Client: My target is a group-specific protein from Bacillales, possibly just one domain of it.

Target sequence: MKVESEKALRVKSLSQDILEHLMEDSTSYNHEDLKHVIEMLSRSVSDLATLYTDRECDHETALKGTISKMRISYNVLQYKETSKLVRKQDKYHPQP

Starting minibinder: MSEEEEEEKKQAFYLREIRKILLEMEDIFEEYAKGKHPPPAAVEKIKELIDLVEKVTKKVGDEELIEAIKEIKEAVEKP

This is the structural model for those sequences.
């Protein structure tokens, strides 16, 4: 399995996680947080377009950037949920 | 329309567009992972996604992002 394929599957998985989050939590999101998510997703789409249009594109770097932007998007939405539902604390068990 | 109703309308719009973008990204990146280097169908989906993102970024009003997306749109539509 190529590294690029693994990173693309991570982007797909993040997309699914964000979608599931949005469908499960019909919460009121801060308008500025939604605008920030839109900015990150727009820049992710730009990276995606470059993967298909620029022959000299470094695919690994573009995919890493996409993953980072998708993680920021998810964190922005989860932070709002976490302060509301406190569910992220279970994820943050610092276990050796 | 009241300010509260206008803000709810904006939130509903942003959430709907975010969901559309994510559905398309999920599909495109799944195809990318299969090793399909750039299939014609994926290019058309990317053009649709760019149009969607352009519409949304104009509503956000980020001029630098609007110009960046415009340049990408032109590159993708090049014959």
């Amino acid at each position: 399995m190529k590294v690029e394929s693994e990173k693309a599957l991570r982007v797909k998985s993040l997309s699914q996680d964000i979608l599931e989050h949005l469908m499960e939590d019909s919460t009121s999101y801060n308008h500025e947080d939604l605008k920030h998510v839109i900015e990150m997703l727009s820049r992710s789409v730009s990276d995606l377009a470059t993967l298909y249009t620029d022959r000299e594109c470094d695919h690994e770097t573009a995919l890493k950037g996409t993953i980072s932007k998708m993680r920021i998007s998810y964190n922005v939405l989860q932070y709002k949920e976490t302060s509301k539902l406190v569910r992220k604390q279970d994820k943050y068990h610092p276990q050796p | 329309m009241s300010e509260e109703e206008e803000e709810e309308k904006k939130q509903a719009f942003y959430l709907r567009e975010i969901r559309k973008i994510l559905l398309e990204m999920e599909d495109i990146f799944e195809e990318y992972a299969k090793g399909k280097h750039p299939p014609p169908a994926a290019v058309e989906k990317i053009k649709e996604l760019i149009d969607l993102v352009e519409k949304v970024t104009k509503k956000v009003g980020d001029e630098e992002l609007i110009e960046a997306i415009k340049e990408i749109k032109e590159a993708v539509e090049k014959p």

How does the binder sit?

Consultant: Every structure and outcome here is computed, not measured. The binder has three helices. The first runs along the target's helices, setting binder L15, I18, L22, F29 and Y32 against a largely hydrophobic surface that includes target L34, I38, L41, L48 and L63. Binder E26 hydrogen-bonds to target Q16, and binder E30 forms a salt bridge with target K12. The other two helices cover the target from about K35 to T53.

Client: Taking each step on the binder against the best design so far, what does F29→L do?

Consultant: Predicted affinity falls sharply. In the first helix, the phenylalanine touches target A8, V11, L48, L63 and T66. Leucine picks up target K12 but loses L63 and T66, suggesting it is too short to span this patch.

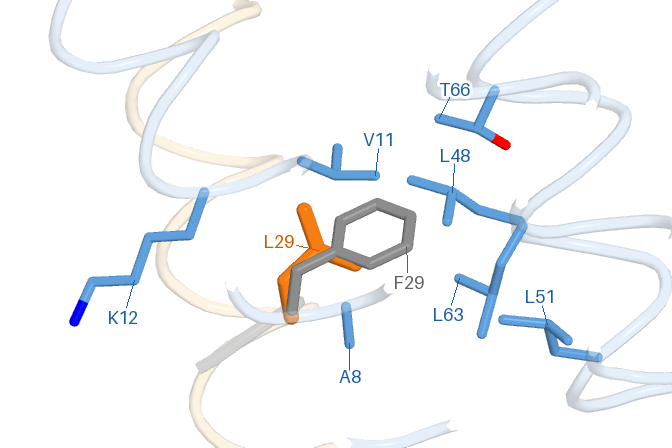
F29→L near target A8, V11, L48 and L63, with the old side chain gray, the new one orange and target residues blue. Throughout, dashed lines are the polar contacts of just the one model drawn; the discussion ignores those that don't recur across predictions.

Client: What about E31→M?

Consultant: Predicted binding is improved, making this the best design so far. Neither side chain at this first-helix position holds a steady contact with the target, and the small shifts elsewhere don't explain the gain.

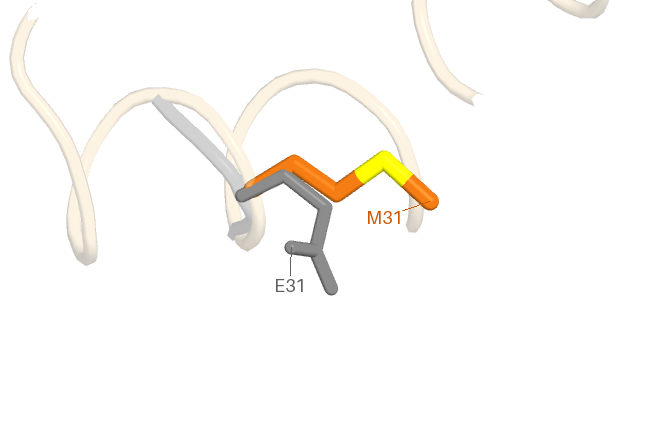
E31→M, with no target residue near enough to draw.

Client: With M31 kept, how does L49→M + T57→I fare?

Consultant: The pair is strongly disfavored by the calculation. Both lie in the second helix. Methionine rests on target V45 as leucine did, while isoleucine only grazes target I38 and S42. Binder V53 loses target V45, so the new shapes may disturb local packing, but neither replacement can be singled out.

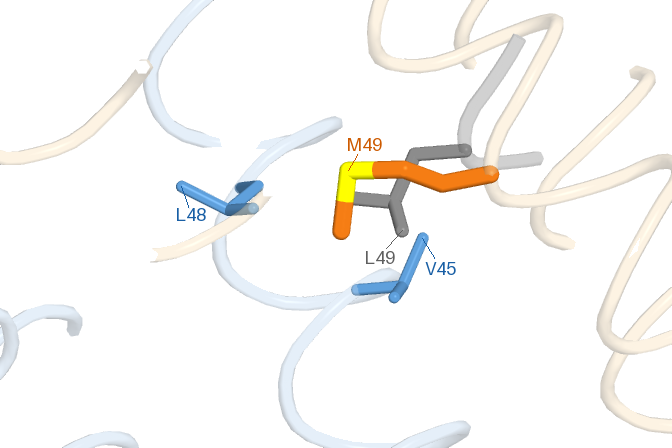
L49→M beside target V45 and L48.

Client: And Q11→L?

Consultant: It is predicted to be very damaging, leaving no reliable placement for the binder. The glutamine lies against target L34 and, in the starting design, hydrogen-bonds to the backbone of target T27. Leucine's side chain cannot make such bonds, which may matter beside a target loop.

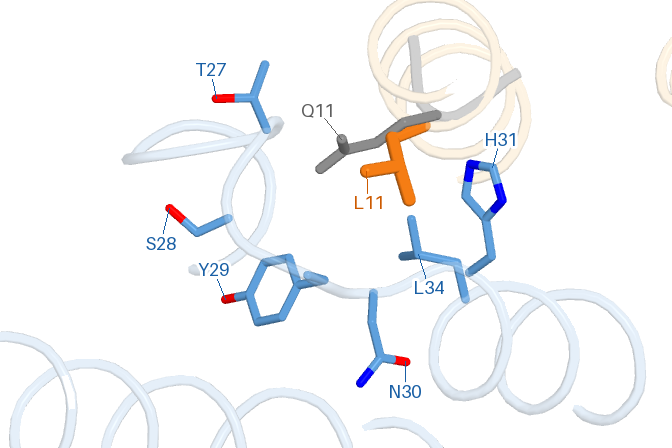
Q11→L near target T27, Y29 and L34.

Client: What happens with Y32→L + P38→I + I46→Q?

Consultant: The modelled interface deteriorates severely, and no trustworthy arrangement emerges. Binder Y32 normally touches target E4, A8 and L63 and hydrogen-bonds to H59. Binder P38, in a loop, meets target Y52, and second-helix I46 meets target L48 and Y52. Losing a ring, a rigid proline or a hydrophobic contact could each contribute.

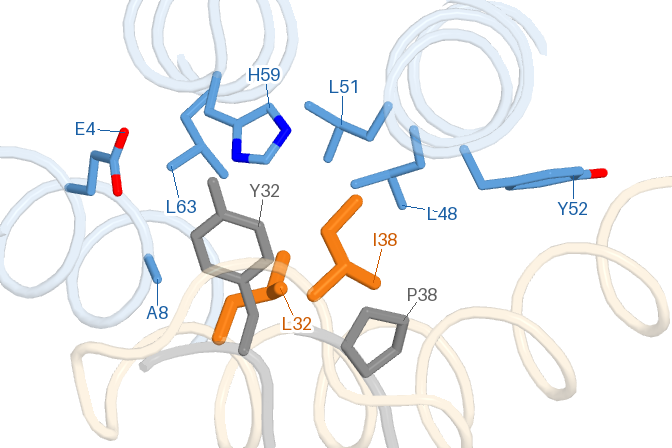
Y32→L and P38→I near target A8, Y52, H59 and L63.

Client: How about L23→Y + M25→V?

Consultant: Predicted binding is reduced. In the first helix, tyrosine keeps leucine's contact with target L19. Methionine sits against target M70, whereas the shorter valine only brushes it, along with V11, S15 and V45. Lost reach is a plausible cause, though the tyrosine may share responsibility.

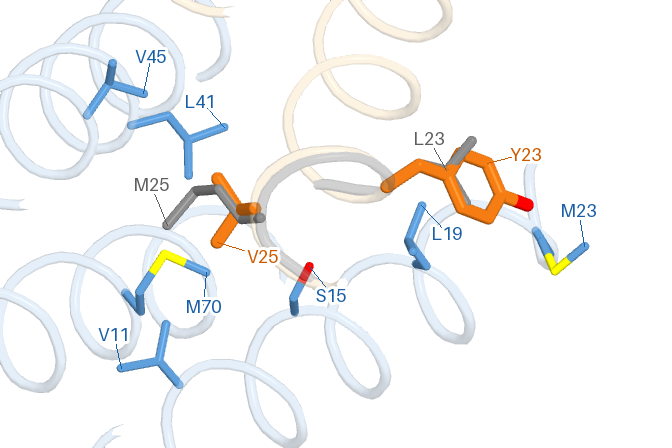
M25→V and L23→Y near target V11, L19 and M70.

Client: What does K10→E + Y14→M give?

Consultant: Predicted affinity rises, and this becomes the best design so far. Early in the first helix, glutamate keeps lysine's contact with target H31 and adds a hydrogen bond. Flexible methionine covers target H31, L34 and I38 as tyrosine did, though here it misses K35. Binder D62 also no longer sits close to the like-charged target E39. Either replacement could be behind the gain.

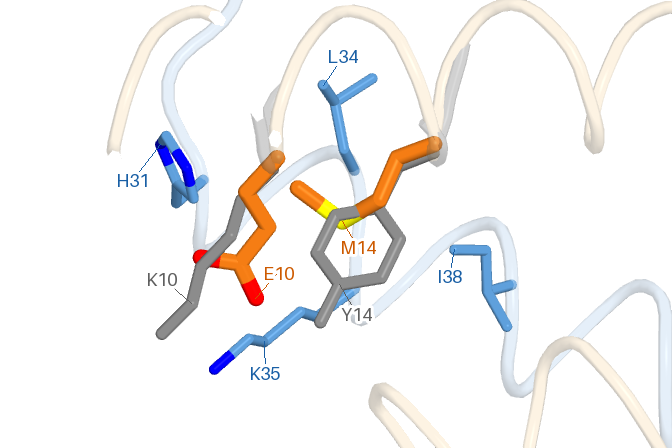
Y14→M and K10→E beside target H31, L34, K35 and I38.

Client: Building on that, what about L15→I + I50→V + P79→A?

Consultant: The calculation favors the combination, so it takes over as the best design so far. Isoleucine keeps target Y29 and L34 and adds S26. Second-helix position 50 skims target V45 and A49 either way. At the binder's tip, alanine settles against target Y52 and T53, where proline had no stable contact. Better packing at both ends may explain the result, but the credit is joint.

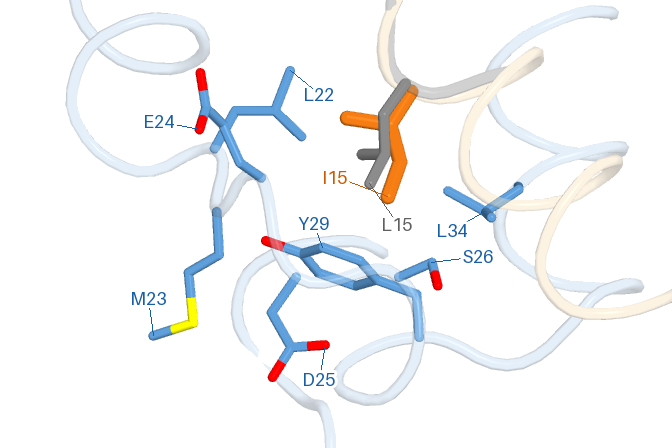
L15→I near target S26, Y29 and L34.

Client: From there, K47→N?

Consultant: Predicted binding is reduced. Neither residue makes a lasting target contact, so the interface offers no explanation. Asparagine suits helices less well than lysine and might unsettle the binder's second helix.

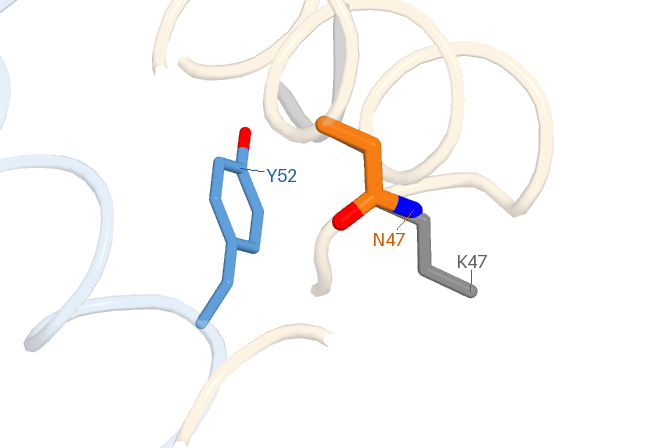
K47→N with target Y52 nearby.

Client: What comes of I18→L + V53→S?

Consultant: Predicted affinity falls steeply. Binder I18 fits against target L22, V37, I38 and L41; leucine loses L41. Binder V53 presses on target S42 and V45, which the small, polar serine hardly reaches. Both changes thin the packing in the middle of the interface, and either could be costly.

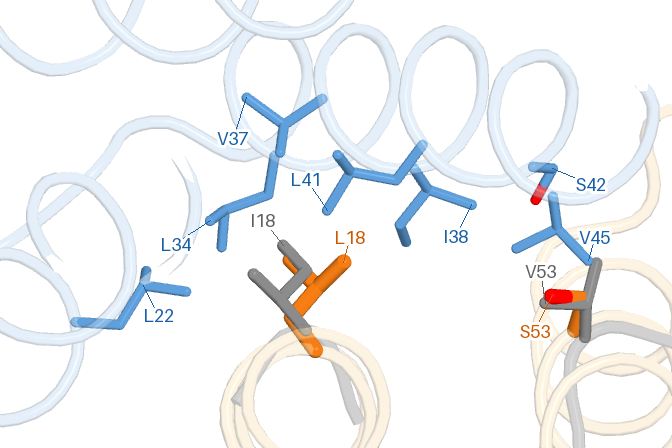
I18→L and V53→S near target V37, I38, L41, S42 and V45.

Client: And R19→I?

Consultant: It is heavily disfavored by the calculation. The first-helix arginine lies along target L19 and L22 and hydrogen-bonds to the latter's backbone. With isoleucine the binder shifts, bringing that position against target S15, I18, L19 and L41, while binder E10 and Q11 lose their hydrogen bonds. A hydrophobic residue here may draw the helix into a poorer alignment.

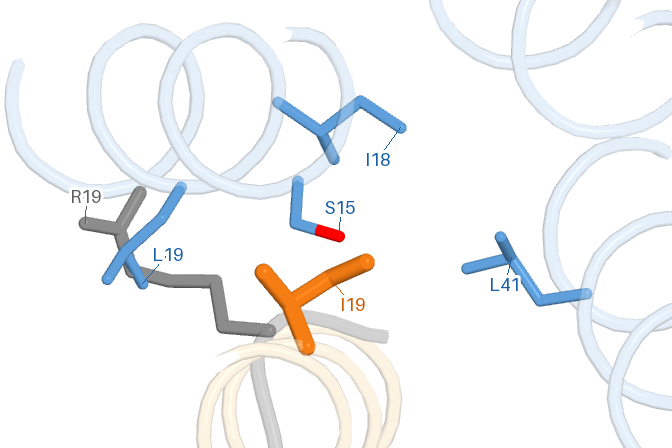
R19→I near target S15, I18, L19 and L41, with the old binder overlaid on the new pose.

Client: How does I21→W + L22→G + I46→W do?

Consultant: The set is predicted to be highly damaging, and the binder finds no convincing position. Binder I21 normally touches target L41, binder L22 meets target S15, I18, L19 and L41, and binder I46 meets target L48, A49 and Y52. Glycine could leave a cavity and weaken the helix, while the tryptophans could crowd their neighbors; these effects can't be separated.

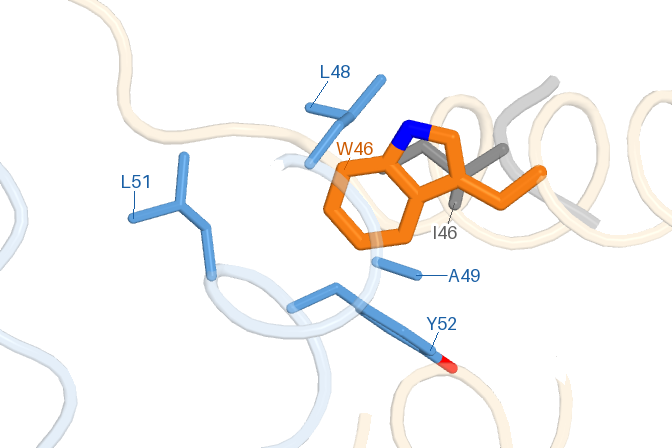
I46→W near target L48, A49 and Y52, with the variant overlaid on the earlier design's pose.

Client: What about E10→I?

Consultant: Predicted binding is essentially unchanged, and E10 stays. Isoleucine still touches target H31 but cannot hydrogen-bond to it. That bond therefore seems dispensable, which cautions against crediting it with the earlier gain from K10→E + Y14→M.

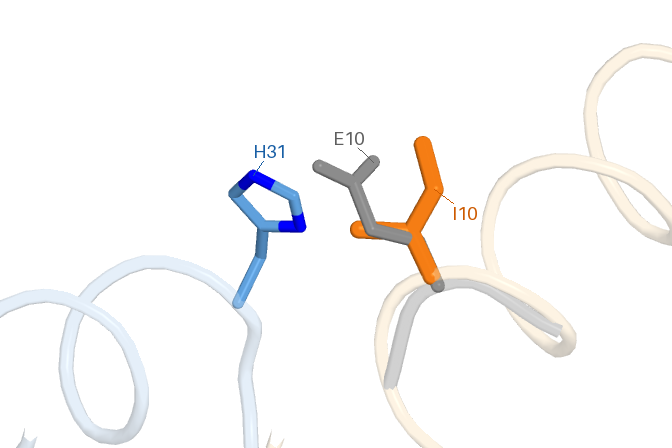
E10→I beside target H31.

Client: And L22→W?

Consultant: The modelled interface deteriorates greatly. Tryptophan keeps target S15, I18 and L41 and reaches L14 and M70, but gives up L19. Further along the helix, binder E26 loses its hydrogen bond to target Q16, and binder Y32 loses target A8. The large ring probably disturbs the helix's seating in a site that leucine already fits.

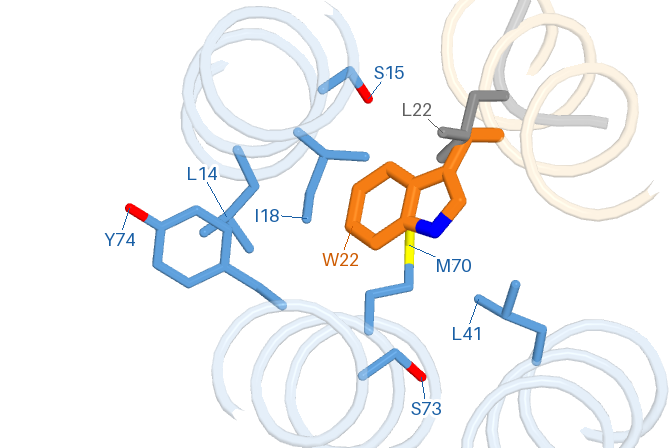
L22→W among target L14, S15, I18, L41 and M70.

Client: What does E30→Q do?

Consultant: It is predicted to be tolerated, with no clear gain, so E30 stays. Glutamine still lies against target K12 but lacks the charge for a salt bridge. That pairing apparently adds little, as is common where water can reach the charges.

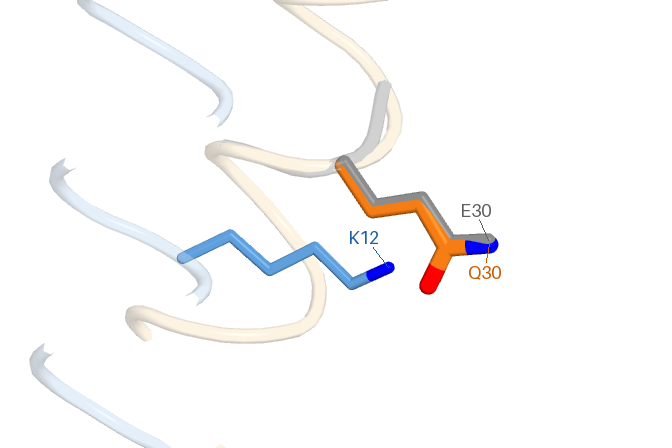
E30→Q beside target K12.

Client: How about M14→I + I15→L + A75→R?

Consultant: Predicted affinity falls. In the best design so far, binder M14 touches target H31, L34, K35 and I38; isoleucine keeps only L34 and I38. Returning to leucine at 15 gives up target S26, and binder E10 loses target H31. In the third helix, arginine hydrogen-bonds to target T50, where alanine only brushed T53. The first-helix losses seem to outweigh that bond, though the replacements aren't separated.

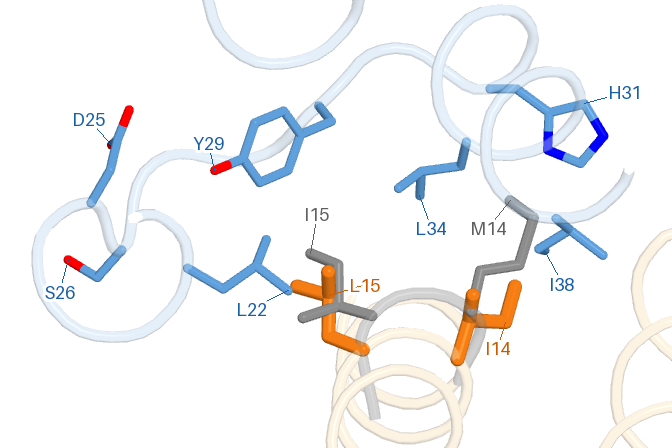
I15→L and M14→I near target S26, Y29, H31, L34 and I38.

Client: Which design comes out best overall?

Consultant: The one carrying K10→E + Y14→M + L15→I + E31→M + I50→V + P79→A. Its predicted binding is greatly improved over the start, and its interface is modelled with confidence.

Final sequence: MSEEEEEEKEQAFMIREIRKILLEMEDIFEMYAKGKHPPPAAVEKIKELVDLVEKVTKKVGDEELIEAIKEIKEAVEKA

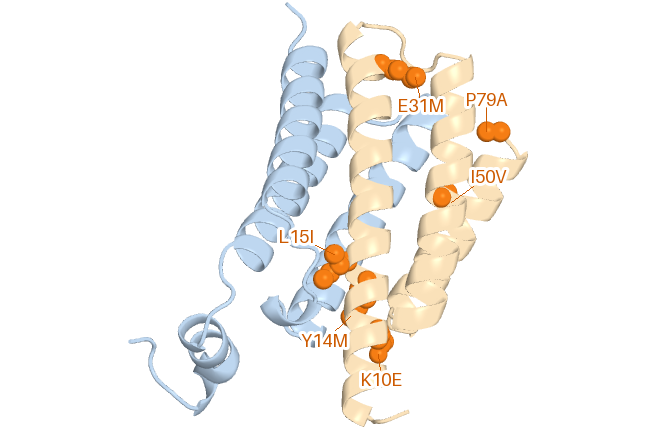
The final complex, with the target pale blue, the binder pale orange and side chains that differ from the start as orange spheres.

Client: So what does this target want from a binder?

Consultant: The predictions favor a long helix with closely fitted hydrophobic side chains. The clearest cases are binder F29, whose ring spans target A8, V11, L48 and L63, and binder L22, against target S15, I18, L19 and L41. Shrinking the first or enlarging the second is strongly disfavored. Polar side chains are favored at binder Q11 and R19, which hydrogen-bond to the backbone of target Y29 and L22 respectively.

Evidence from combined replacements is less certain. It favors binder M14 and I15 around target L34, binder I18 against target V37, I38 and L41, a long M25 reaching target M70, and Y32 at target H59. On the second helix, it favors aliphatic I46, L49 and V53 along target S42 to Y52, with a small A79 at the tip.

Binder positions 10 and 30 are more forgiving, since each can give up its polar interaction at little predicted cost. Away from the interface, the calculation prefers M31 to glutamate and K47 to asparagine. Above all, the predictions argue against hollowing out or overfilling the hydrophobic contacts, and against hydrophobic replacements at 11 and 19.